Side-chain swaps in a nanobody designed against a Shewanella RelE/ParE family toxin

The target is a type II toxin-antitoxin system RelE/ParE family toxin from Shewanella.

Target sequence: MIDLNTVISDVAIWTLEDIESFYTPYIGADRAADLTESLLRDTVSAIEEDPERYRFSARLADKGVRLRERITPDGQFTAIYDFDGETIEVLLFMSTKQDIESLLHRYMIVK

Starting nanobody and initial reference, numbered sequentially: QVQLVETGGGLVQPGGSLRLSCAASGFSIRFQAMGWARQVPGKGLEWVSYIDVMVKTKYQDSVKGRFTISRDNAKSTVYLQMNSLKPEDTAVYYCATLRIISRNDITARSWGQGTQVTVSS

The two are predicted to dock like this:
């Protein structure tokens, strides 16, 4: 069995911090931290299950870049990553849509 | 400004316990792999344990079952619970943020100043 190694790039961390900062004034620091922590963990778990399951990004392929993308099940976020057969490198996170109202609605319902 | 501050070291008899704490400031540990290394007198620096963002843990064989690494992201703190301490565990213990490239390729990004652990009668 090949042990997979997952590296979280500085840019990925930076983009998680940006997402957290964006949501903090609307849902509070604790919930924003829970959001980004869950996003990271769920992303890494899904990619480690099958690193080759997710397609190469069409947006980046138009620029000659072969990186994979995973969209979260709720459609809110995209992770860009690379896999070289041994190492997963998570390169960035981004919102697939800037929809503050949808996320506030979700967290207020849970509350 | 990234800072890591270790506390909880001291003198303890064999079989005793200590809990080391590593308080982080200037960055969020939530997105970092974290670990402990130790400088044993007369020997080089060696890795002791690490914990990644998925809370997966790894331990040096000599400490498995005796040491437990944990993290409290809300308090920006990493812990090393050390039980059944032996004289061989005597070292300066350092907390670090880590880049893990492979199971055998671990590099520290930032280090703390260290805390002395002495296990003797």
């Amino acid at each position: 069995m090949i042990d997979l190694n997952t590296v979280i790039s500085d840019v990925a961390i930076w983009t998680l911090e940006d997402i957290e900062s964006f949501y903090t004034p609307y849902i509070g620091a604790d919930r924003a931290a829970d959001l980004t922590e869950s996003l990271l963990r769920d992303t890494v778990s899904a990619i480690e299950e099958d690193p080759e399951r997710y397609r190469f990004s069409a947006r980046l392929a138009d620029k000659g870049v072969r990186l994979r993308e995973r969209i979260t099940p709720d459609g809110q976020f995209t992770a860009i990553y690379d896999f070289d057969g041994e190492t997963i490198e998570v390169l960035l996170f981004m919102s697939t849509k800037q929809d503050i109202e949808s996320l506030l609605h979700r967290y207020m319902i849970v509350k | 400004q990234v800072q890591l501050v270790e506390t909880g070291g001291g003198l303890v008899q064999p079989g005793g316990s200590l809990r080391l704490s590593c308080a982080a400031s200037g960055f969020s540990i939530r997105f970092q792999a974290m670990g402990w290394a130790r400088q044993v007198p007369g020997k080089g620096l060696e890795w002791v344990s690490y914990i990644d963002v998925m809370v997966k843990t790894k331990y040096q064989d000599s400490v498995k079952g005796r040491f437990t690494i944990s993290r409290d992201n809300a308090k920006s703190t990493v812990y090393l619970q050390m039980n059944s301490l032996k004289p061989e565990d005597t070292a300066v213990y350092y907390c670090a943020t880590l880049r893990i490239i492979s199971r055998n390729d671990i590099t520290a990004r930032s280090w703390g100043q260290g805390t002395q652990v002495t296990v003797s009668s």

All structures and binding effects here are computed, and only experiments could confirm them.

1. The first mutant combines V53L, K56P and I100R. In the nanobody's CDR2, Val53 rests on target Leu40 and Lys56 forms a salt bridge with target Glu48; Ile100 in CDR3 grazes target Asn5 and Val7. Predicted affinity goes down. No reliable pose emerges, and losing the lysine's charge is one plausible cause.

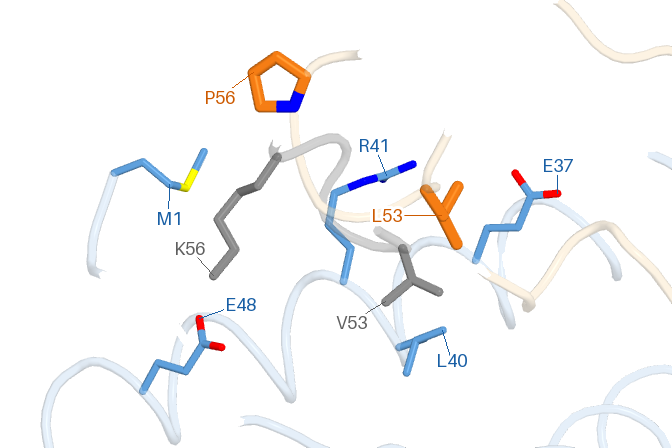
V53L and K56P near target Leu40, Arg41 and Glu48, with old side chains gray, new ones orange and target residues blue. The close-ups each come from a single predicted structure, whose polar contacts are dashed; the description keeps to bonds found in a majority of the models.

2. K56F, I101V and R109K replace the lysine paired with target Glu48, an isoleucine backbone-bonded to target Asn5, and an arginine paired with target Asp10. Against the reference, the mutant is predicted to bind more weakly. Phe56 finds no lasting partner, while Val101 and Lys109 only brush target Val7 and Asp10. The lost salt bridges probably contribute.

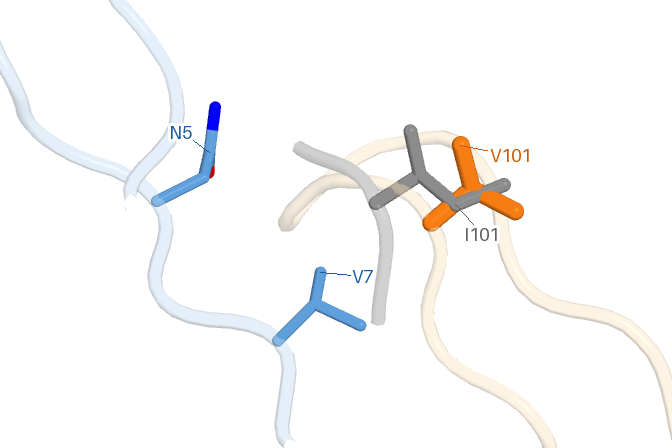
I101V beside target Asn5 and Val7.

3. R30S joins K56D and I101V. Arg30 in CDR1 pairs with target Glu20 and lies against Ala33 and Glu37; Lys56 and Ile101 hold target Glu48 and Asn5. Modelled affinity is severely compromised. Placement becomes uncertain, plausibly because serine cannot bridge to Glu20 and aspartate would repel Glu48.

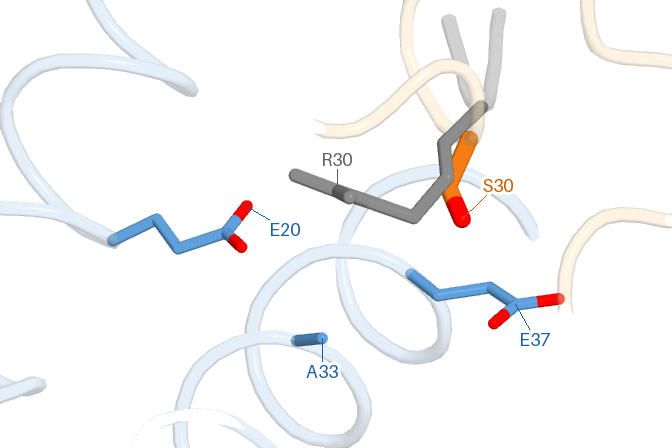
R30S with target Glu20, Ala33 and Glu37.

4. F31H and Q32Y alter CDR1, where Phe31 nestles among target Ile13, Leu16, Glu17, Thr36 and Leu40, and Gln32 skims Ile13. With these swaps, we see much looser predicted binding. The pose is unresolved. Polar histidine may suit this largely hydrophobic patch poorly, though Tyr32 could also interfere.

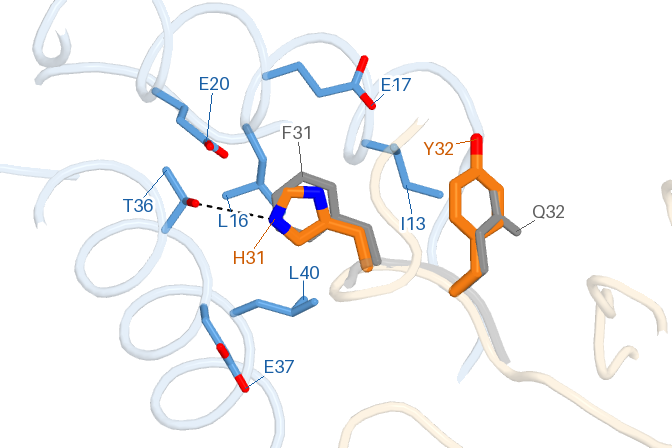
F31H and Q32Y near target Ile13, Leu16, Thr36 and Leu40.

5. V53G removes the side chain resting on target Leu40, and R99Q replaces a CDR3 arginine at the fringe of target Glu89. The mutant underperforms the reference in the model. Gly53 makes no stable contact, Gln99 grazes target Asp10, and the nanobody shifts, with its Asn73 losing a hydrogen bond to target Glu37. The missing valine may leave this pose less well supported.

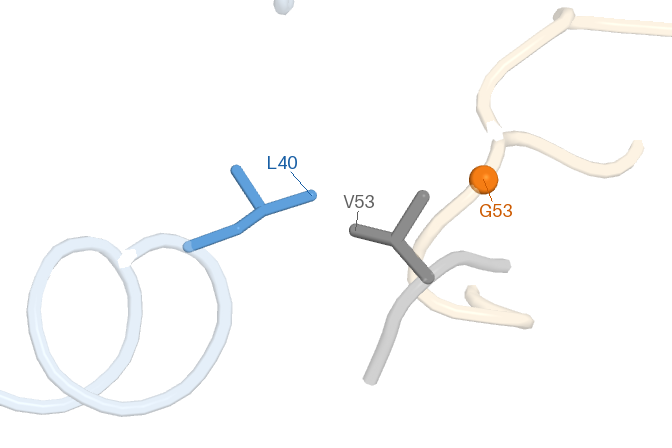
V53G beside target Leu40.

6. S28H changes a CDR1 serine with no regular partner, and R30F replaces the arginine paired with target Glu20. In silico, affinity declines sharply relative to the reference. No dependable pose is found; phenylalanine offers bulk but no charge, a likely mismatch for this acidic surface.

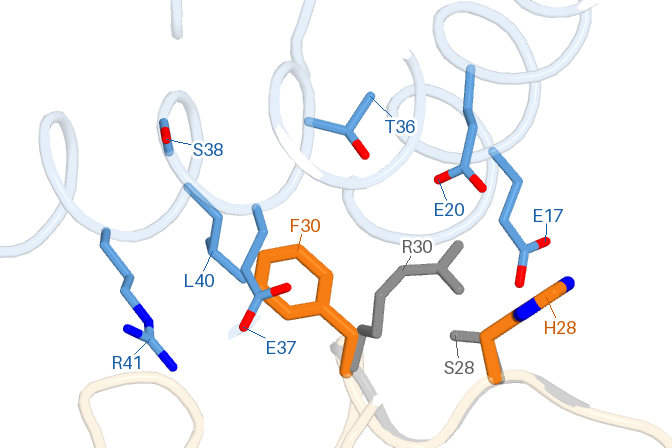
R30F and S28H, overlaid on the reference pose, near target Glu17, Glu20 and Glu37.

7. M54F, K56P and R109E replace the CDR2 methionine lying across target Arg41, Val44 and Ser45, and the partners of target Glu48 and Asp10. Predicted affinity falls steeply. The complex is poorly defined, consistent with removing both salt bridges and setting an acid beside Asp10.

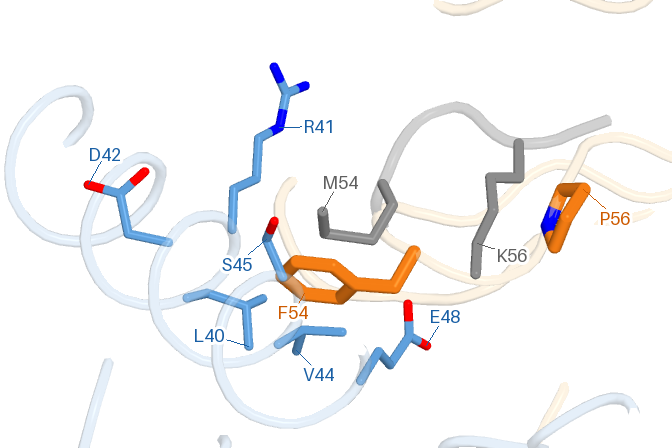
M54F and K56P, overlaid on the reference pose, near target Arg41, Val44, Ser45 and Glu48.

8. S28T and I101Y change the unengaged serine and the isoleucine backbone-bonded to target Asn5. The mutant is predicted to bind more tightly and becomes the reference, carrying both swaps forward. Thr28 brushes target Glu17. Tyr101 keeps the Asn5 bond, adds a backbone bond to target Thr87 and leans on Val7, while the nanobody's Arg99 now pairs with target Asp10. Better seating of CDR3 on the target's strands may explain the gain, although neither swap is tested alone.

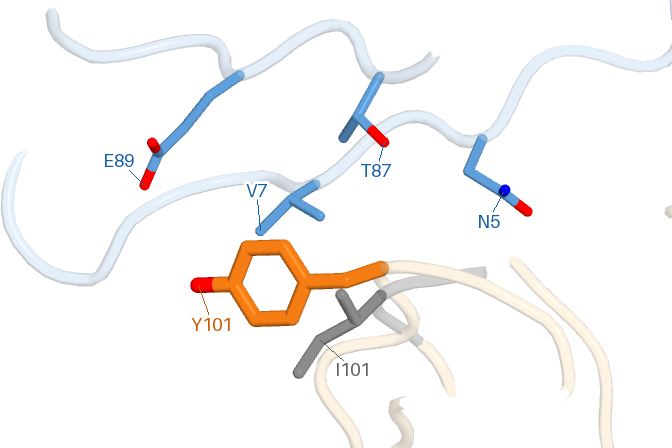
I101Y among target Asn5, Val7, Thr87 and Glu89.

9. R30I accompanies I100E. Arg30 now hydrogen-bonds to target Thr36 and the Ala33 backbone as well as pairing with Glu20; Ile100 skims target Asn5 and Val7. Computed affinity is heavily compromised. No trustworthy pose results, perhaps because isoleucine can make none of arginine's polar links and glutamate adds charge near an acidic target.

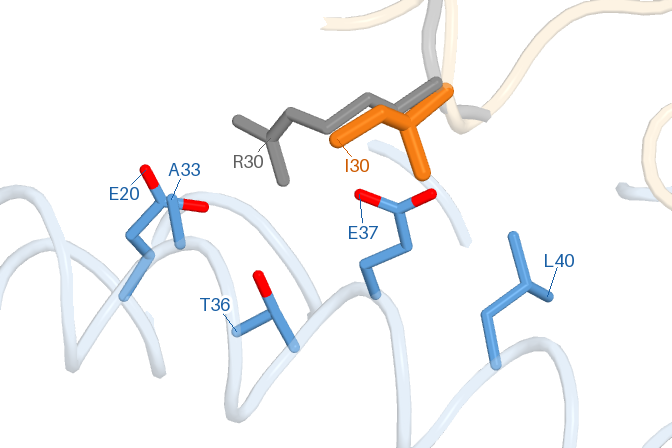
R30I, overlaid on the reference pose, near target Glu20, Ala33, Thr36 and Glu37.

10. F31Y adds a hydroxyl to the ring lodged by target Ile13, Leu16 and Leu40, and R109K shortens the partner of target Asp10. Looser binding is predicted. Tyr31 retains its packing and hydrogen-bonds to target Glu20 and Thr36, and Lys109 keeps the salt bridge. However, the nanobody's Arg30, Lys58 and Tyr101 lose their links to target Thr36, Asp3 and Thr87, respectively. The hydroxyl may compete with Arg30, so new hydrogen bonds need not be a net gain.

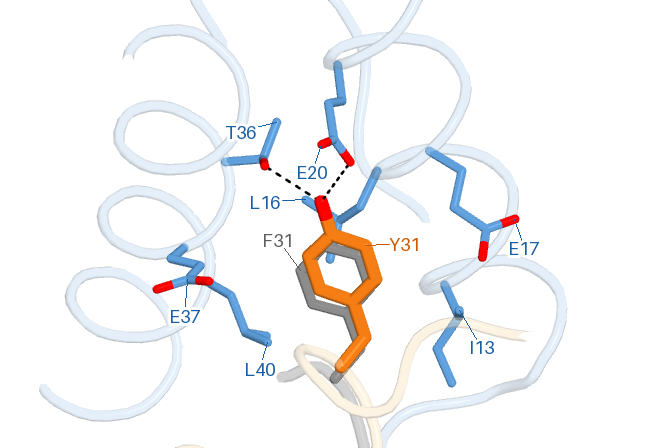
F31Y among target Ile13, Leu16, Glu20, Thr36 and Leu40.

11. T28H and R30Y replace the threonine near target Glu17 and the arginine bridging to target Glu20. The modelled mutant greatly underperforms the reference. Its position is uncertain, and tyrosine's hydroxyl seems a poor substitute for a positive charge.

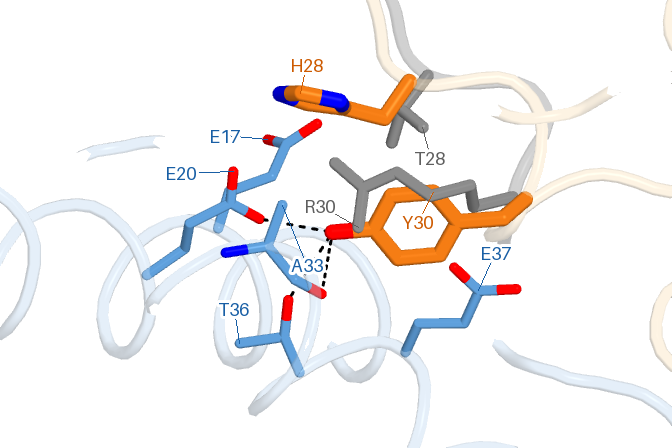
R30Y and T28H near target Glu17, Glu20, Thr36 and Glu37.

12. R30V again replaces the partner of target Glu20, while V55T alters a CDR2 valine in slight contact with target Arg41. In silico, affinity drops far below that of the reference. There is no credible pose. Since V55T is a mild, peripheral change, losing arginine is the likelier cause.

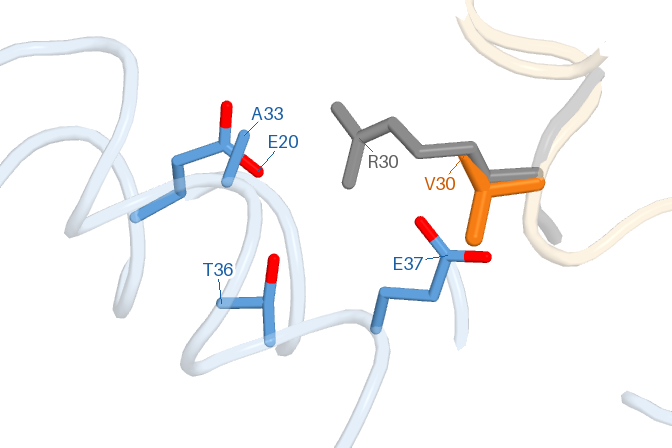
R30V, overlaid on the reference pose, near target Glu20, Ala33, Thr36 and Glu37.

13. F31D, I100R and Y101K put charges in place of the ring by target Leu16 and Leu40, the isoleucine grazing target Asn5 and Val7, and the tyrosine on Val7. Predicted affinity goes down markedly. The model cannot settle on a pose, as might be expected when charges must shed water to meet nonpolar surfaces.

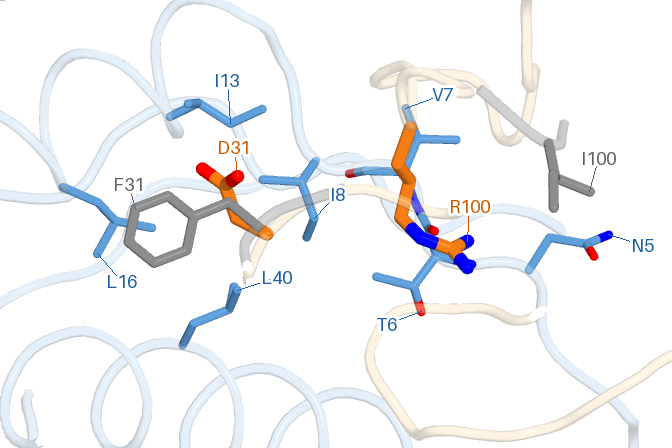
F31D and I100R, overlaid on the reference pose, near target Asn5, Val7, Ile13, Leu16 and Leu40.

14. T28D changes the threonine beside target Glu17, and K56N replaces a lysine that now engages both target Glu48 and the Leu4 backbone. The mutant is predicted to bind far more weakly than the reference. Its placement is unreliable; asparagine cannot form the salt bridge, and aspartate may repel Glu17.

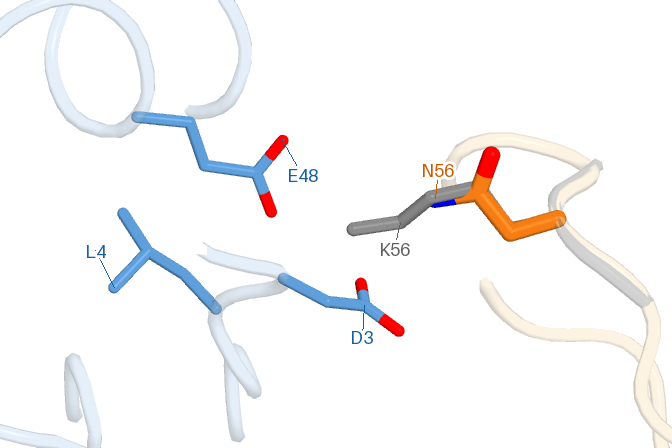
K56N, overlaid on the reference pose, near target Asp3, Leu4 and Glu48.

15. L98V and R99K alter CDR3, where Leu98 has no persistent target contact and Arg99 lies on target Val7 and pairs with Asp10. Modelled affinity is greatly improved, and both swaps enter the reference. Val98 stays clear of the target. Lys99 preserves the arginine's contacts and adds a hydrogen bond to the target's Ile8 backbone, although the nanobody's Asp52 now sits near the like-charged target Glu48. Lysine's compact tip may fit better, but Val98 could also help shape the loop.

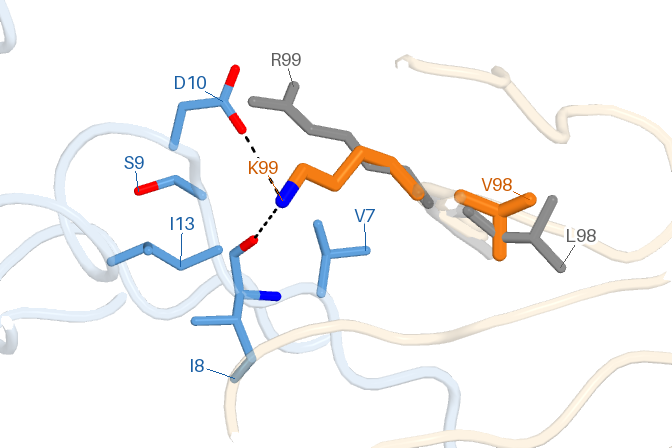
R99K and L98V near target Val7, Ile8 and Asp10.

16. M54W, K56W and Y101H replace the methionine on target Arg41, Val44 and Ser45, the lysine holding target Glu48 and Leu4, and the tyrosine contacting target Val7 and Thr87. These swaps give much looser predicted binding. No clear pose remains. The tryptophans may crowd the helix, and the Glu48 partner is again missing.

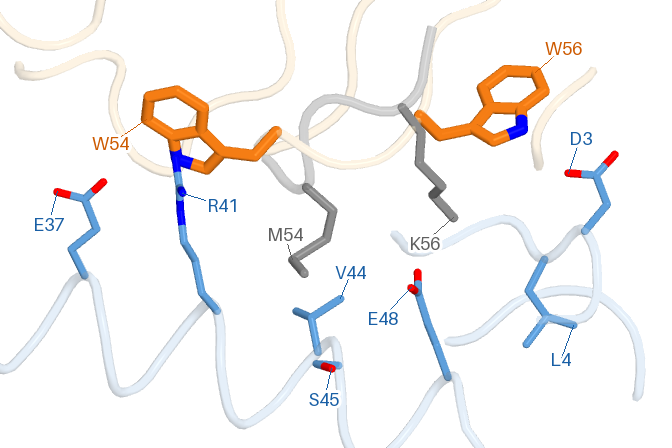
M54W and K56W, overlaid on the reference pose, near target Leu4, Arg41, Val44 and Glu48.

17. M54I, I100V and R103P change the same methionine, the isoleucine skimming target Asn5 and Val7, and a CDR3 arginine that has lost its original salt bridge to target Asp3. The mutant outperforms the reference in the model, and all three swaps are kept. Ile54 lies against target Arg41 and Val44 but leaves Ser45, while Val100 and Pro103 touch the Asn5 strand only lightly. The contacts do not explain the gain; proline might stiffen the loop.

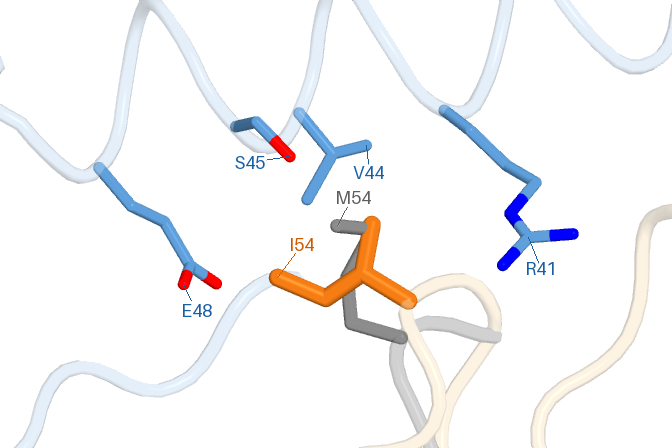
M54I near target Arg41, Val44, Ser45 and Glu48.

18. K58H replaces the CDR2 lysine paired with target Asp3, and Y101L replaces the tyrosine contacting target Val7 and Thr87. In silico, affinity declines substantially relative to the reference. His58 has no lasting partner. Leu101 still meets target Val7 but its backbone bonds to Asn5 instead of Thr87, and the nanobody's Lys99 comes off Val7. Either the lost salt bridge or the altered CDR3 seating could be responsible.

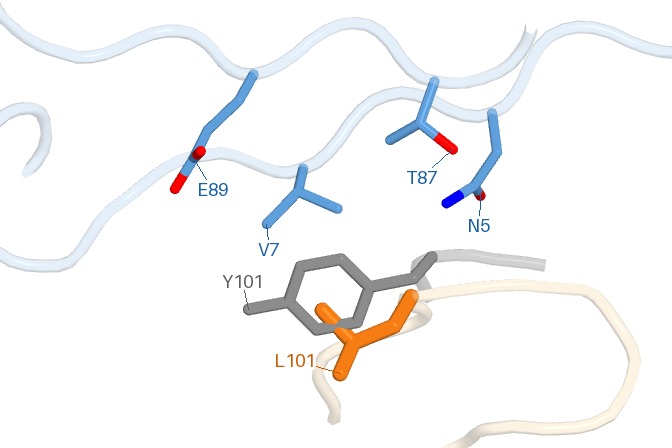
Y101L among target Asn5, Val7, Thr87 and Glu89.

The best design is mutant 17, which carries S28T, M54I, L98V, R99K, I100V, I101Y and R103P. Its interface is modelled with confidence, and it is predicted to bind far better than the starting nanobody.

Final sequence: QVQLVETGGGLVQPGGSLRLSCAASGFTIRFQAMGWARQVPGKGLEWVSYIDVIVKTKYQDSVKGRFTISRDNAKSTVYLQMNSLKPEDTAVYYCATVKVYSPNDITARSWGQGTQVTVSS

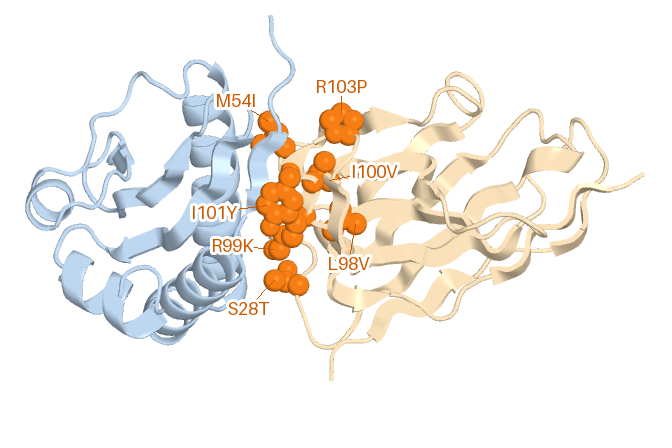
The final complex, with the target pale blue, the nanobody pale orange and side chains that differ from the start as orange spheres.

The predictions favor a binder that meets this target's acidic residues with positive charges: Arg30 for target Glu20, Lys56 for Glu48, Lys58 for Asp3, and Lys99 and Arg109 for Asp10. Positions 30 and 56 have the strongest support, since every mutant replacing either fares worse. The favored nonpolar contacts are Phe31 against target Ile13, Leu16 and Leu40, modest aliphatic side chains at 53 and 54 against target Leu40 and Val44, and Tyr101 on target Val7. Framework Asn73 adds a hydrogen bond to target Glu37.

The predictions disfavor neutral or acidic replacements for those positive charges, polar groups at 31, large rings at 54 and charges at 100. Because every mutant combines swaps, these preferences remain inferences from the pattern as a whole.